The target is an ANTAR domain-containing protein from Alphaproteobacteria, or one domain of it: MTRMVTEKALELLTQSVSDIVGSETQIADALLCAVHSGKQTDMAWARMSFDQLESGVRRKVHGRALALAESNTVH

The starting binder is a nanobody: QLQLVESGGGLVQAGGSMRLSCAASRNVRYYRMGWHRQAPGKQRELVAKIFLSTTDYADSVKGRFTISRDNTKNTVYLQMNSLKVEDTAVYYCAARPTYNSPPYWGQGTQVTVSS

Predicted starting complex, target first:
């Protein structure tokens, strides 16, 4: 990911992680750190944390994030 | 520091509805927010919590209570419907900046449900 990734996209991903993995998780906080700072080191940490998730879980998180994005654009 | 102010409590008849508000003194958009309650002689218990749009509820209030938030007002709400006498308690707002931080608490608002 680049420093140009929008705060909105990261927030939707964080919401998806909260829904699928859990709100009381380090990965949710890692993503929030990236949202707040926009720093490449925080983005890298969030990516590393996300990549450690099981592949089926990552697929569910991505699917949920896309559904959230589509819901926002339809309304 | 963060200040939390609850309002909206009072006396209501069983079967009635009430909405509690928790106004935060700073931006809490990314905080884990929750409502807890404590009845006389009982331990404080979680009622509802919200993080972004993810919500969770105690079994005793599912279907009757709804937690929500208004980001433009830094305010979290608890809509309480179909109130029962056993819902009588002091209701507290809680806020946590991270999943493992200790909570900030409000001073509480009394809810009394009469039969």
């Amino acid at each position: 990911m680049t420093r140009m990734v929008t705060e909105k996209a990261l927030e939707l991903l964080t919401q998806s992680v909260s829904d699928i993995v859990g709100s009381e998780t380090q990965i949710a906080d890692a993503l929030l750190c990236a949202v707040h700072s926009g720093k490449q080191t925080d983005m890298a940490w969030a990516r590393m944390s996300f990549d450690q998730l099981e592949s089926g879980v990552r697929r569910k998180v991505h699917g949920r994030a896309l559904a959230l994005a589509e819901s926002n654009t339809v309304h | 520091q963060l200040q939390l102010v609850e309002s909206g409590g009072g006396l209501v008849q069983a079967g009635g509805s009430m909405r509690l508000s928790c106004a935060a003194s700073r931006n809490v958009r990314y905080y884990r927010m929750g409502w807890h309650r404590q009845a006389p002689g009982k331990q404080r218990e979680l009622v509802a919590k919200i993080f972004l749009s993810t919500t969770d509820y105690a079994d005793s209030v599912k279907g009757r209570f709804t937690i929500s938030r208004d980001n433009t007002k830094n305010t979290v709400y608890l809509q309480m419907n179909s109130l029962k006498v056993e819902d009588t308690a002091v209701y507290y707002c809680a806020a946590r900046p991270t999943y493992n931080s200790p909570p900030y608490w409000g001073q509480g608002t009394q809810v009394t449900v009469s039969s």

The site is mostly helical, with acidic target residues (E11, E24, D29) around a less polar patch (T14, L32, V35). Numbering is sequential along each chain, without an antibody scheme. All structures and binding effects here are computed rather than measured. Each mutant is made from, and compared with, the incumbent, the best design so far.

## Mutant 1: R29K

Would swapping the starting design for the R29K mutant improve our hit?

No, it is predicted to be a lateral change. Arginine and lysine at this CDR1 position both form a salt bridge with target E11, so either positive side chain seems to serve. R29 stays.

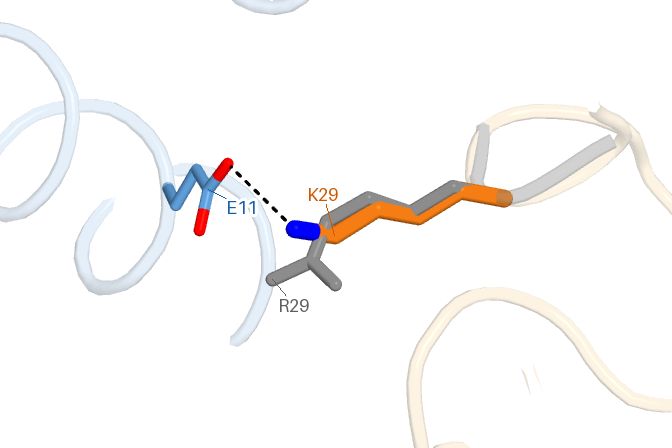
R29K beside target E11, with the old side chain gray, the new one orange and target residues blue. Throughout, dashed lines are the polar contacts of just the one model drawn; some don't hold up in repeat predictions, and the text doesn't count them.

## Mutant 2: Y30M

Does Y30M make this binder stickier?

Yes, it is predicted to be stickier, and it becomes the incumbent. In CDR1, Y30 rests against target E11, L32, V35 and H36. Methionine keeps the first three contacts, adds target T14 and hydrogen-bonds through its backbone to H36. A flexible, nonpolar chain may fit this patch better than a rigid ring. Binder Y31 and P97 also gain contact with target H36, although binder R32 loses a salt bridge to target E24.

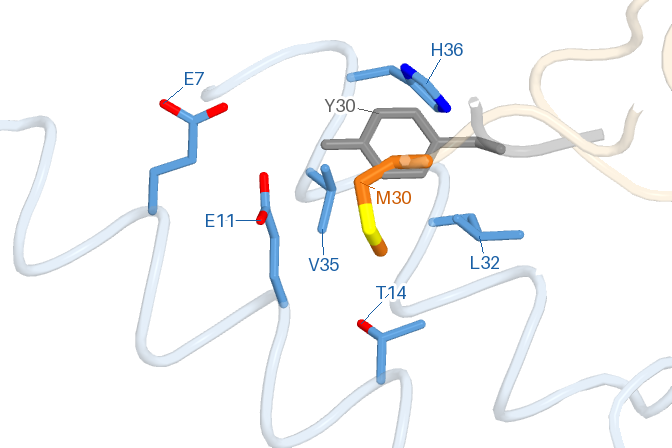
Y30M among target E11, T14, L32, V35 and H36.

## Mutant 3: R32K

Relative to the incumbent, would R32K be expected to raise or lower binding?

Lower it, most likely, and by a lot. R32 in CDR1 hydrogen-bonds to the backbone of target S23 and pairs with target D29. Lysine keeps the hydrogen bond but loses the salt bridge, suggesting that arginine's reach and forked tip matter beyond its charge.

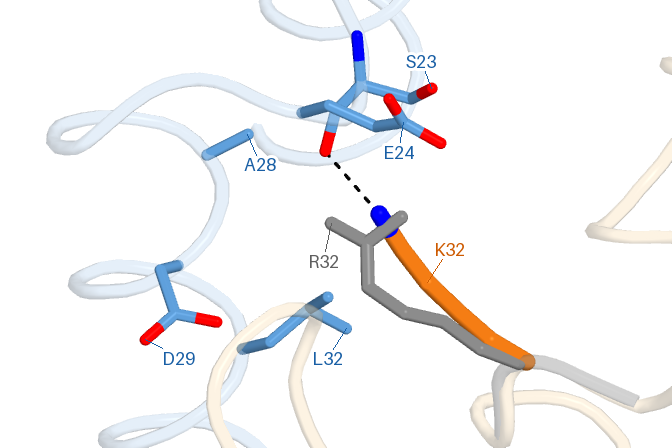
R32K near target S23, E24 and D29.

## Mutant 4: R32H and L52S

Would adopting R32H together with L52S improve our hit?

No, a large setback is predicted. The mutations remove the arginine that pairs with target D29 and the CDR2 leucine that lies against target Q15. The mutant cannot be placed reliably on the target, so its contacts are unknown, and neither mutation can be blamed alone.

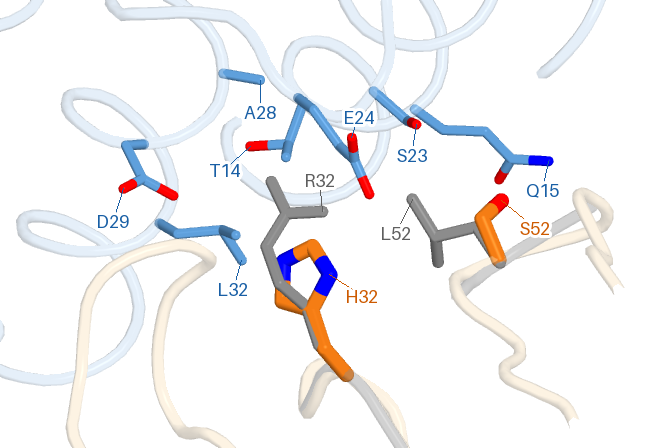
R32H and L52S laid onto the incumbent's pose, near target Q15, S23 and D29.

## Mutant 5: F51H

Is the binder stickier with F51H?

No, it is modelled as far less sticky. F51 in CDR2 touches target L32, while the histidine mutant has no dependable binding orientation. A more polar ring probably suits this hydrophobic neighbor poorly.

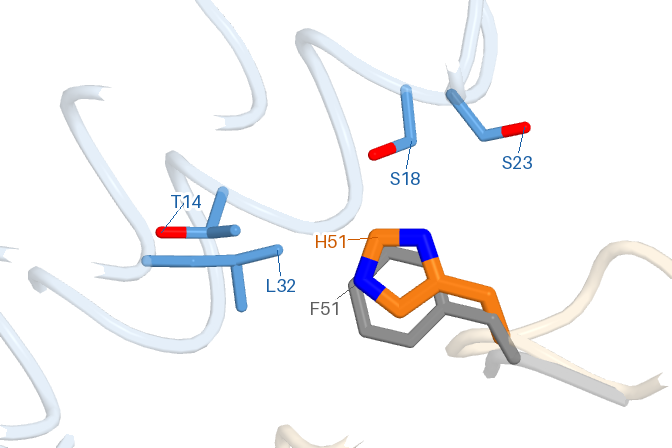
F51H with target T14, S18, S23 and L32.

## Mutant 6: L52F and Y99R

Should we expect L52F with Y99R to raise or lower binding?

Raise it, the prediction says, and both mutations are carried forward. F52 keeps leucine's contact with target Q15 and adds T14. In CDR3, Y99 lies against target E24 and makes a backbone hydrogen bond to target D29. Arginine keeps both and adds, on the target, a salt bridge to D29, a hydrogen bond to the E24 backbone and contact with T25. Binder R32 also regains its bridge to target E24. Positive charge plausibly suits this acidic stretch, but this mutant alone cannot divide the credit.

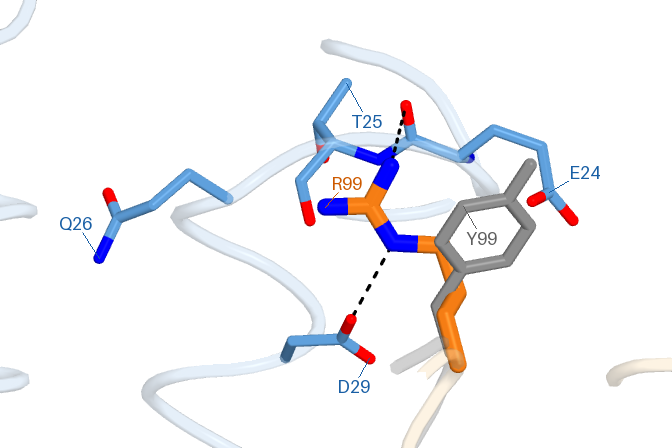
Y99R beside target E24, T25, Q26 and D29.

## Mutant 7: R32K

Would R32K improve our hit in this new background?

No, it is a predicted setback. R32 now bridges both target E24 and D29, whereas lysine pairs only with E24. As in mutant 3, the lost link to D29 is a likely cause.

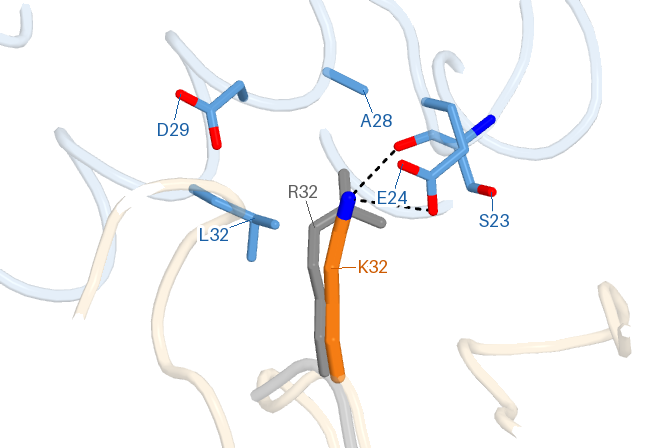
R32K among target S23, E24, D29 and L32.

## Mutant 8: F52P and R99A

Do F52P and R99A make this binder stickier?

No, it is computed to be much less sticky. Proline trades contact with target T14 for S18 and may constrain CDR2. Alanine retains only position 99's backbone hydrogen bond to target D29. Either mutation, or both, could account for the drop.

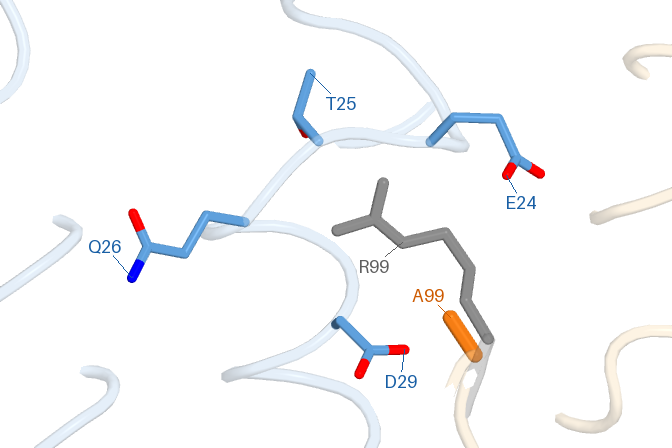
R99A near target E24, T25 and D29.

## Mutant 9: P97L

Would P97L be expected to raise or lower binding?

Lower it sharply, according to the prediction. P97 in CDR3 sits against target H36 and hydrogen-bonds to it through the backbone. Leucine still touches H36 and reaches target L32, but that hydrogen bond disappears, as does the one from binder M30. Proline's rigidity may hold the loops in position for both.

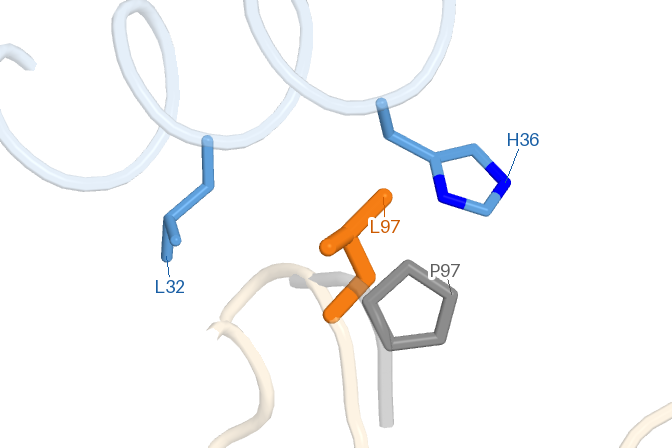
P97L beside target L32 and H36.

## Mutant 10: M30L and R99Y

Would trading the incumbent for a mutant with M30L and R99Y improve our hit?

No, the computed result is a large setback. Branched leucine loses methionine's contact with target T14, and tyrosine gives up arginine's salt bridge to target D29. Binder R32 also loses its hold on target E24 and L32. This comparison cannot separate the two mutations.

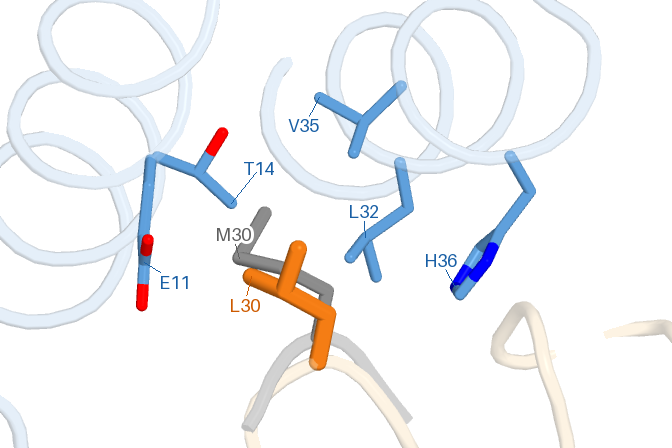
M30L among target E11, T14, L32, V35 and H36.

## Mutant 11: R99Y

Does R99Y alone make the binder stickier?

No, it is predicted to be less sticky. Tyrosine still touches target E24, but two salt bridges go: binder R99 to target D29, and binder R32 to target E24. The drop is smaller than in mutant 10, which suggests that M30L carries its own cost.

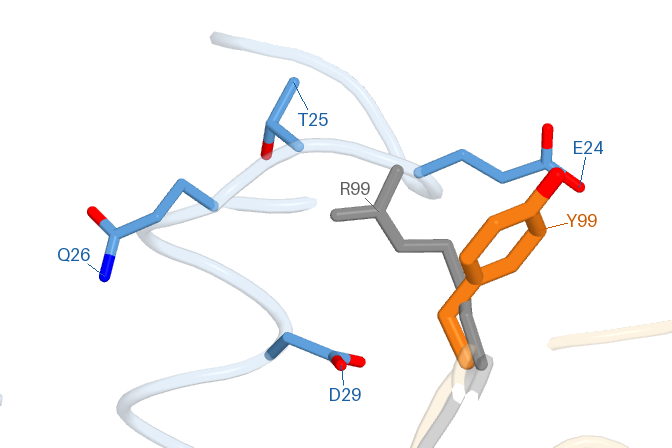
R99Y beside target E24, T25 and D29.

## Mutant 12: R29G

Relative to the incumbent, should R29G raise or lower binding?

It is expected to lower it greatly. R29 only grazes target E11, Q15 and N72 in the incumbent, so those contacts hardly explain the result, and the mutant has no trustworthy placement. Since lysine is tolerated in mutant 1, glycine may remove a useful charge or leave CDR1 too flexible.

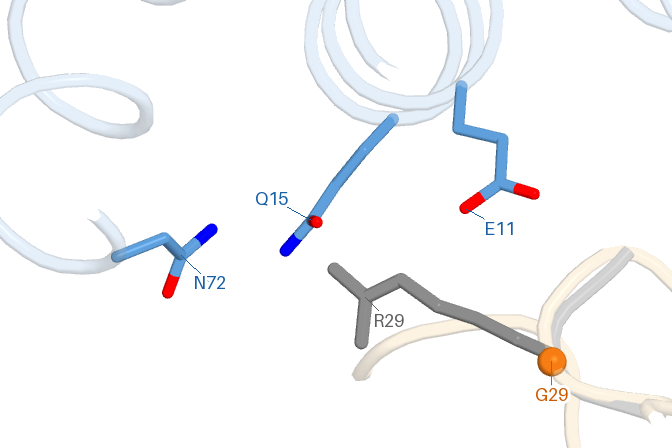
R29G laid onto the incumbent's pose, near target E11, Q15 and N72.

## Mutant 13: R99I

Would switching to R99I improve our hit?

No, it is modelled as a setback. Isoleucine lies against target E24 and D29 and keeps the backbone hydrogen bond, but cannot make arginine's side-chain bonds. Binder R32 again loses its bridge to target E24. In this background, isoleucine's packing apparently does not repay those losses.

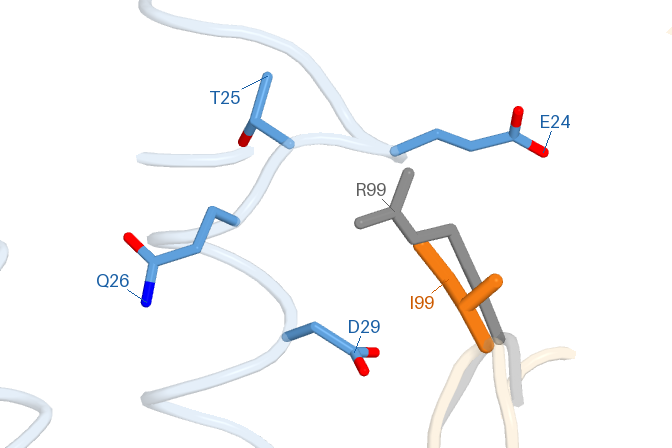
R99I near target E24, T25 and D29.

## Mutant 14: Y31L

Does Y31L give a stickier binder?

No, a far less sticky one is predicted. Y31 in CDR1 leans on target H36, which leucine scarcely reaches. A broad aromatic ring probably suits the histidine better. Binder R32 and R99 also lose contact with target L32 and T25, respectively.

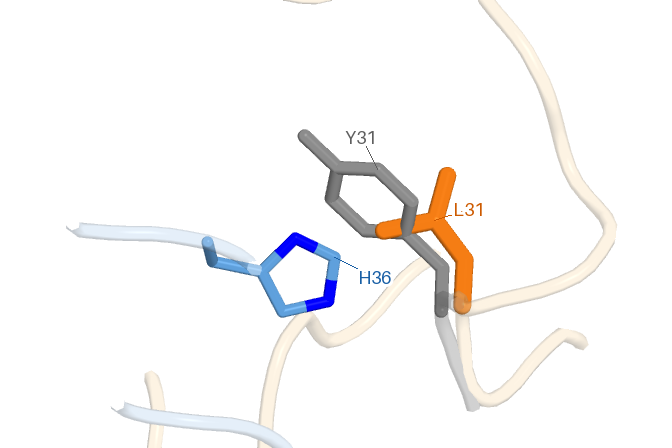
Y31L beside target H36.

## Mutant 15: F51L

Would F51L be expected to raise or lower binding?

Raise it, most likely, and this mutant becomes the incumbent. Phenylalanine touches target S23 and L32, leucine touches only S23, and binder M30 loses target L32 too. The contacts therefore do not explain the gain. Taken with F51H, the result suggests that nonpolar character matters more here than a ring.

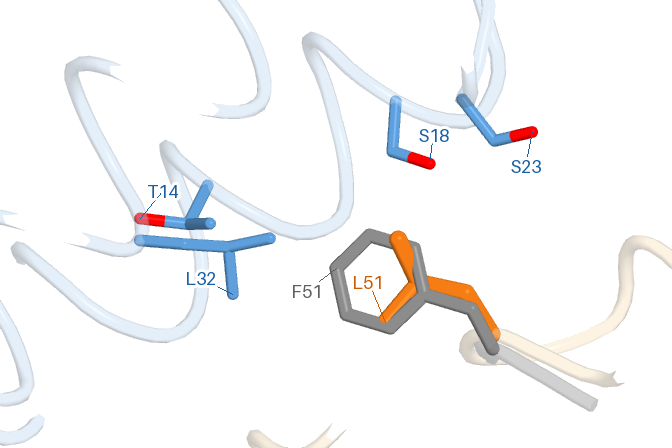
F51L with target T14, S18, S23 and L32.

## Mutant 16: F52R and R99S

Would taking on F52R and R99S improve our hit?

No, the prediction is a large setback, with no reliable bound arrangement. F52R puts a charge where a ring covers target T14, Q15 and S18, while R99S removes the charge that pairs with target D29. Their separate effects are unknown.

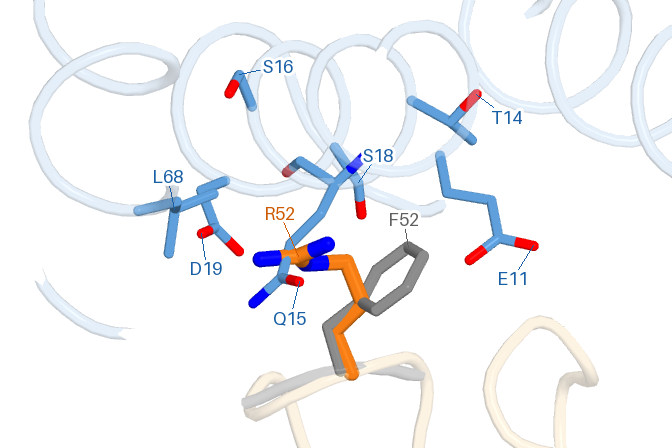
F52R laid onto the incumbent's pose, near target T14, Q15, S18 and D19.

## Mutant 17: R99L

Does R99L make this binder stickier?

No, it is predicted to be about equally sticky, so R99 stays. Like isoleucine, leucine touches target E24 and D29 and keeps the backbone hydrogen bond, while the same two salt bridges vanish. The contacts do not explain why it fares differently. Its shape or the presence of binder L51 may compensate, so charge at 99 appears not to be essential.

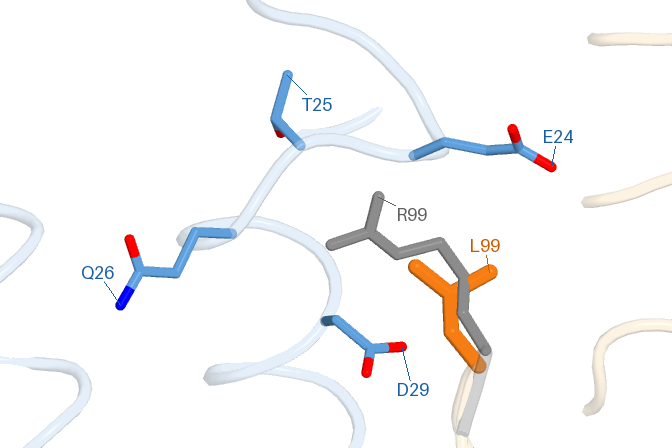
R99L near target E24, T25 and D29.

## What the target wants

The best design carries Y30M, F51L, L52F and Y99R. Its interface is modelled with confidence, and it is predicted to bind far better than the starting nanobody.

Its sequence is: QLQLVESGGGLVQAGGSMRLSCAASRNVRMYRMGWHRQAPGKQRELVAKILFSTTDYADSVKGRFTISRDNTKNTVYLQMNSLKVEDTAVYYCAARPTRNSPPYWGQGTQVTVSS

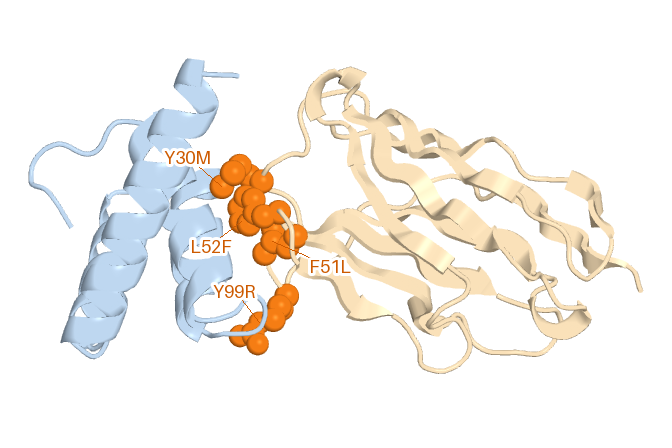
The final complex, with the target pale blue, the binder pale orange and the side chains changed from the start as orange spheres.

The predictions favor arginine at binder position 32, where it spans target E24 and D29 and bonds to the S23 backbone. Along the same acidic stretch, they favor arginine at binder position 99 over tyrosine or isoleucine, though leucine does about as well in the final background.

Around target H36, they favor a binder with flexible, nonpolar M30, aromatic Y31 and rigid P97. Near target E11, either arginine or lysine appears to suit binder position 29. In CDR2, they favor leucine at 51 and accommodate phenylalanine at 52, although the benefit of F52 is never isolated.

They argue against lysine at binder position 32, glycine at 29, histidine at 51 and leucine at 31 or 97, and probably against leucine at 30.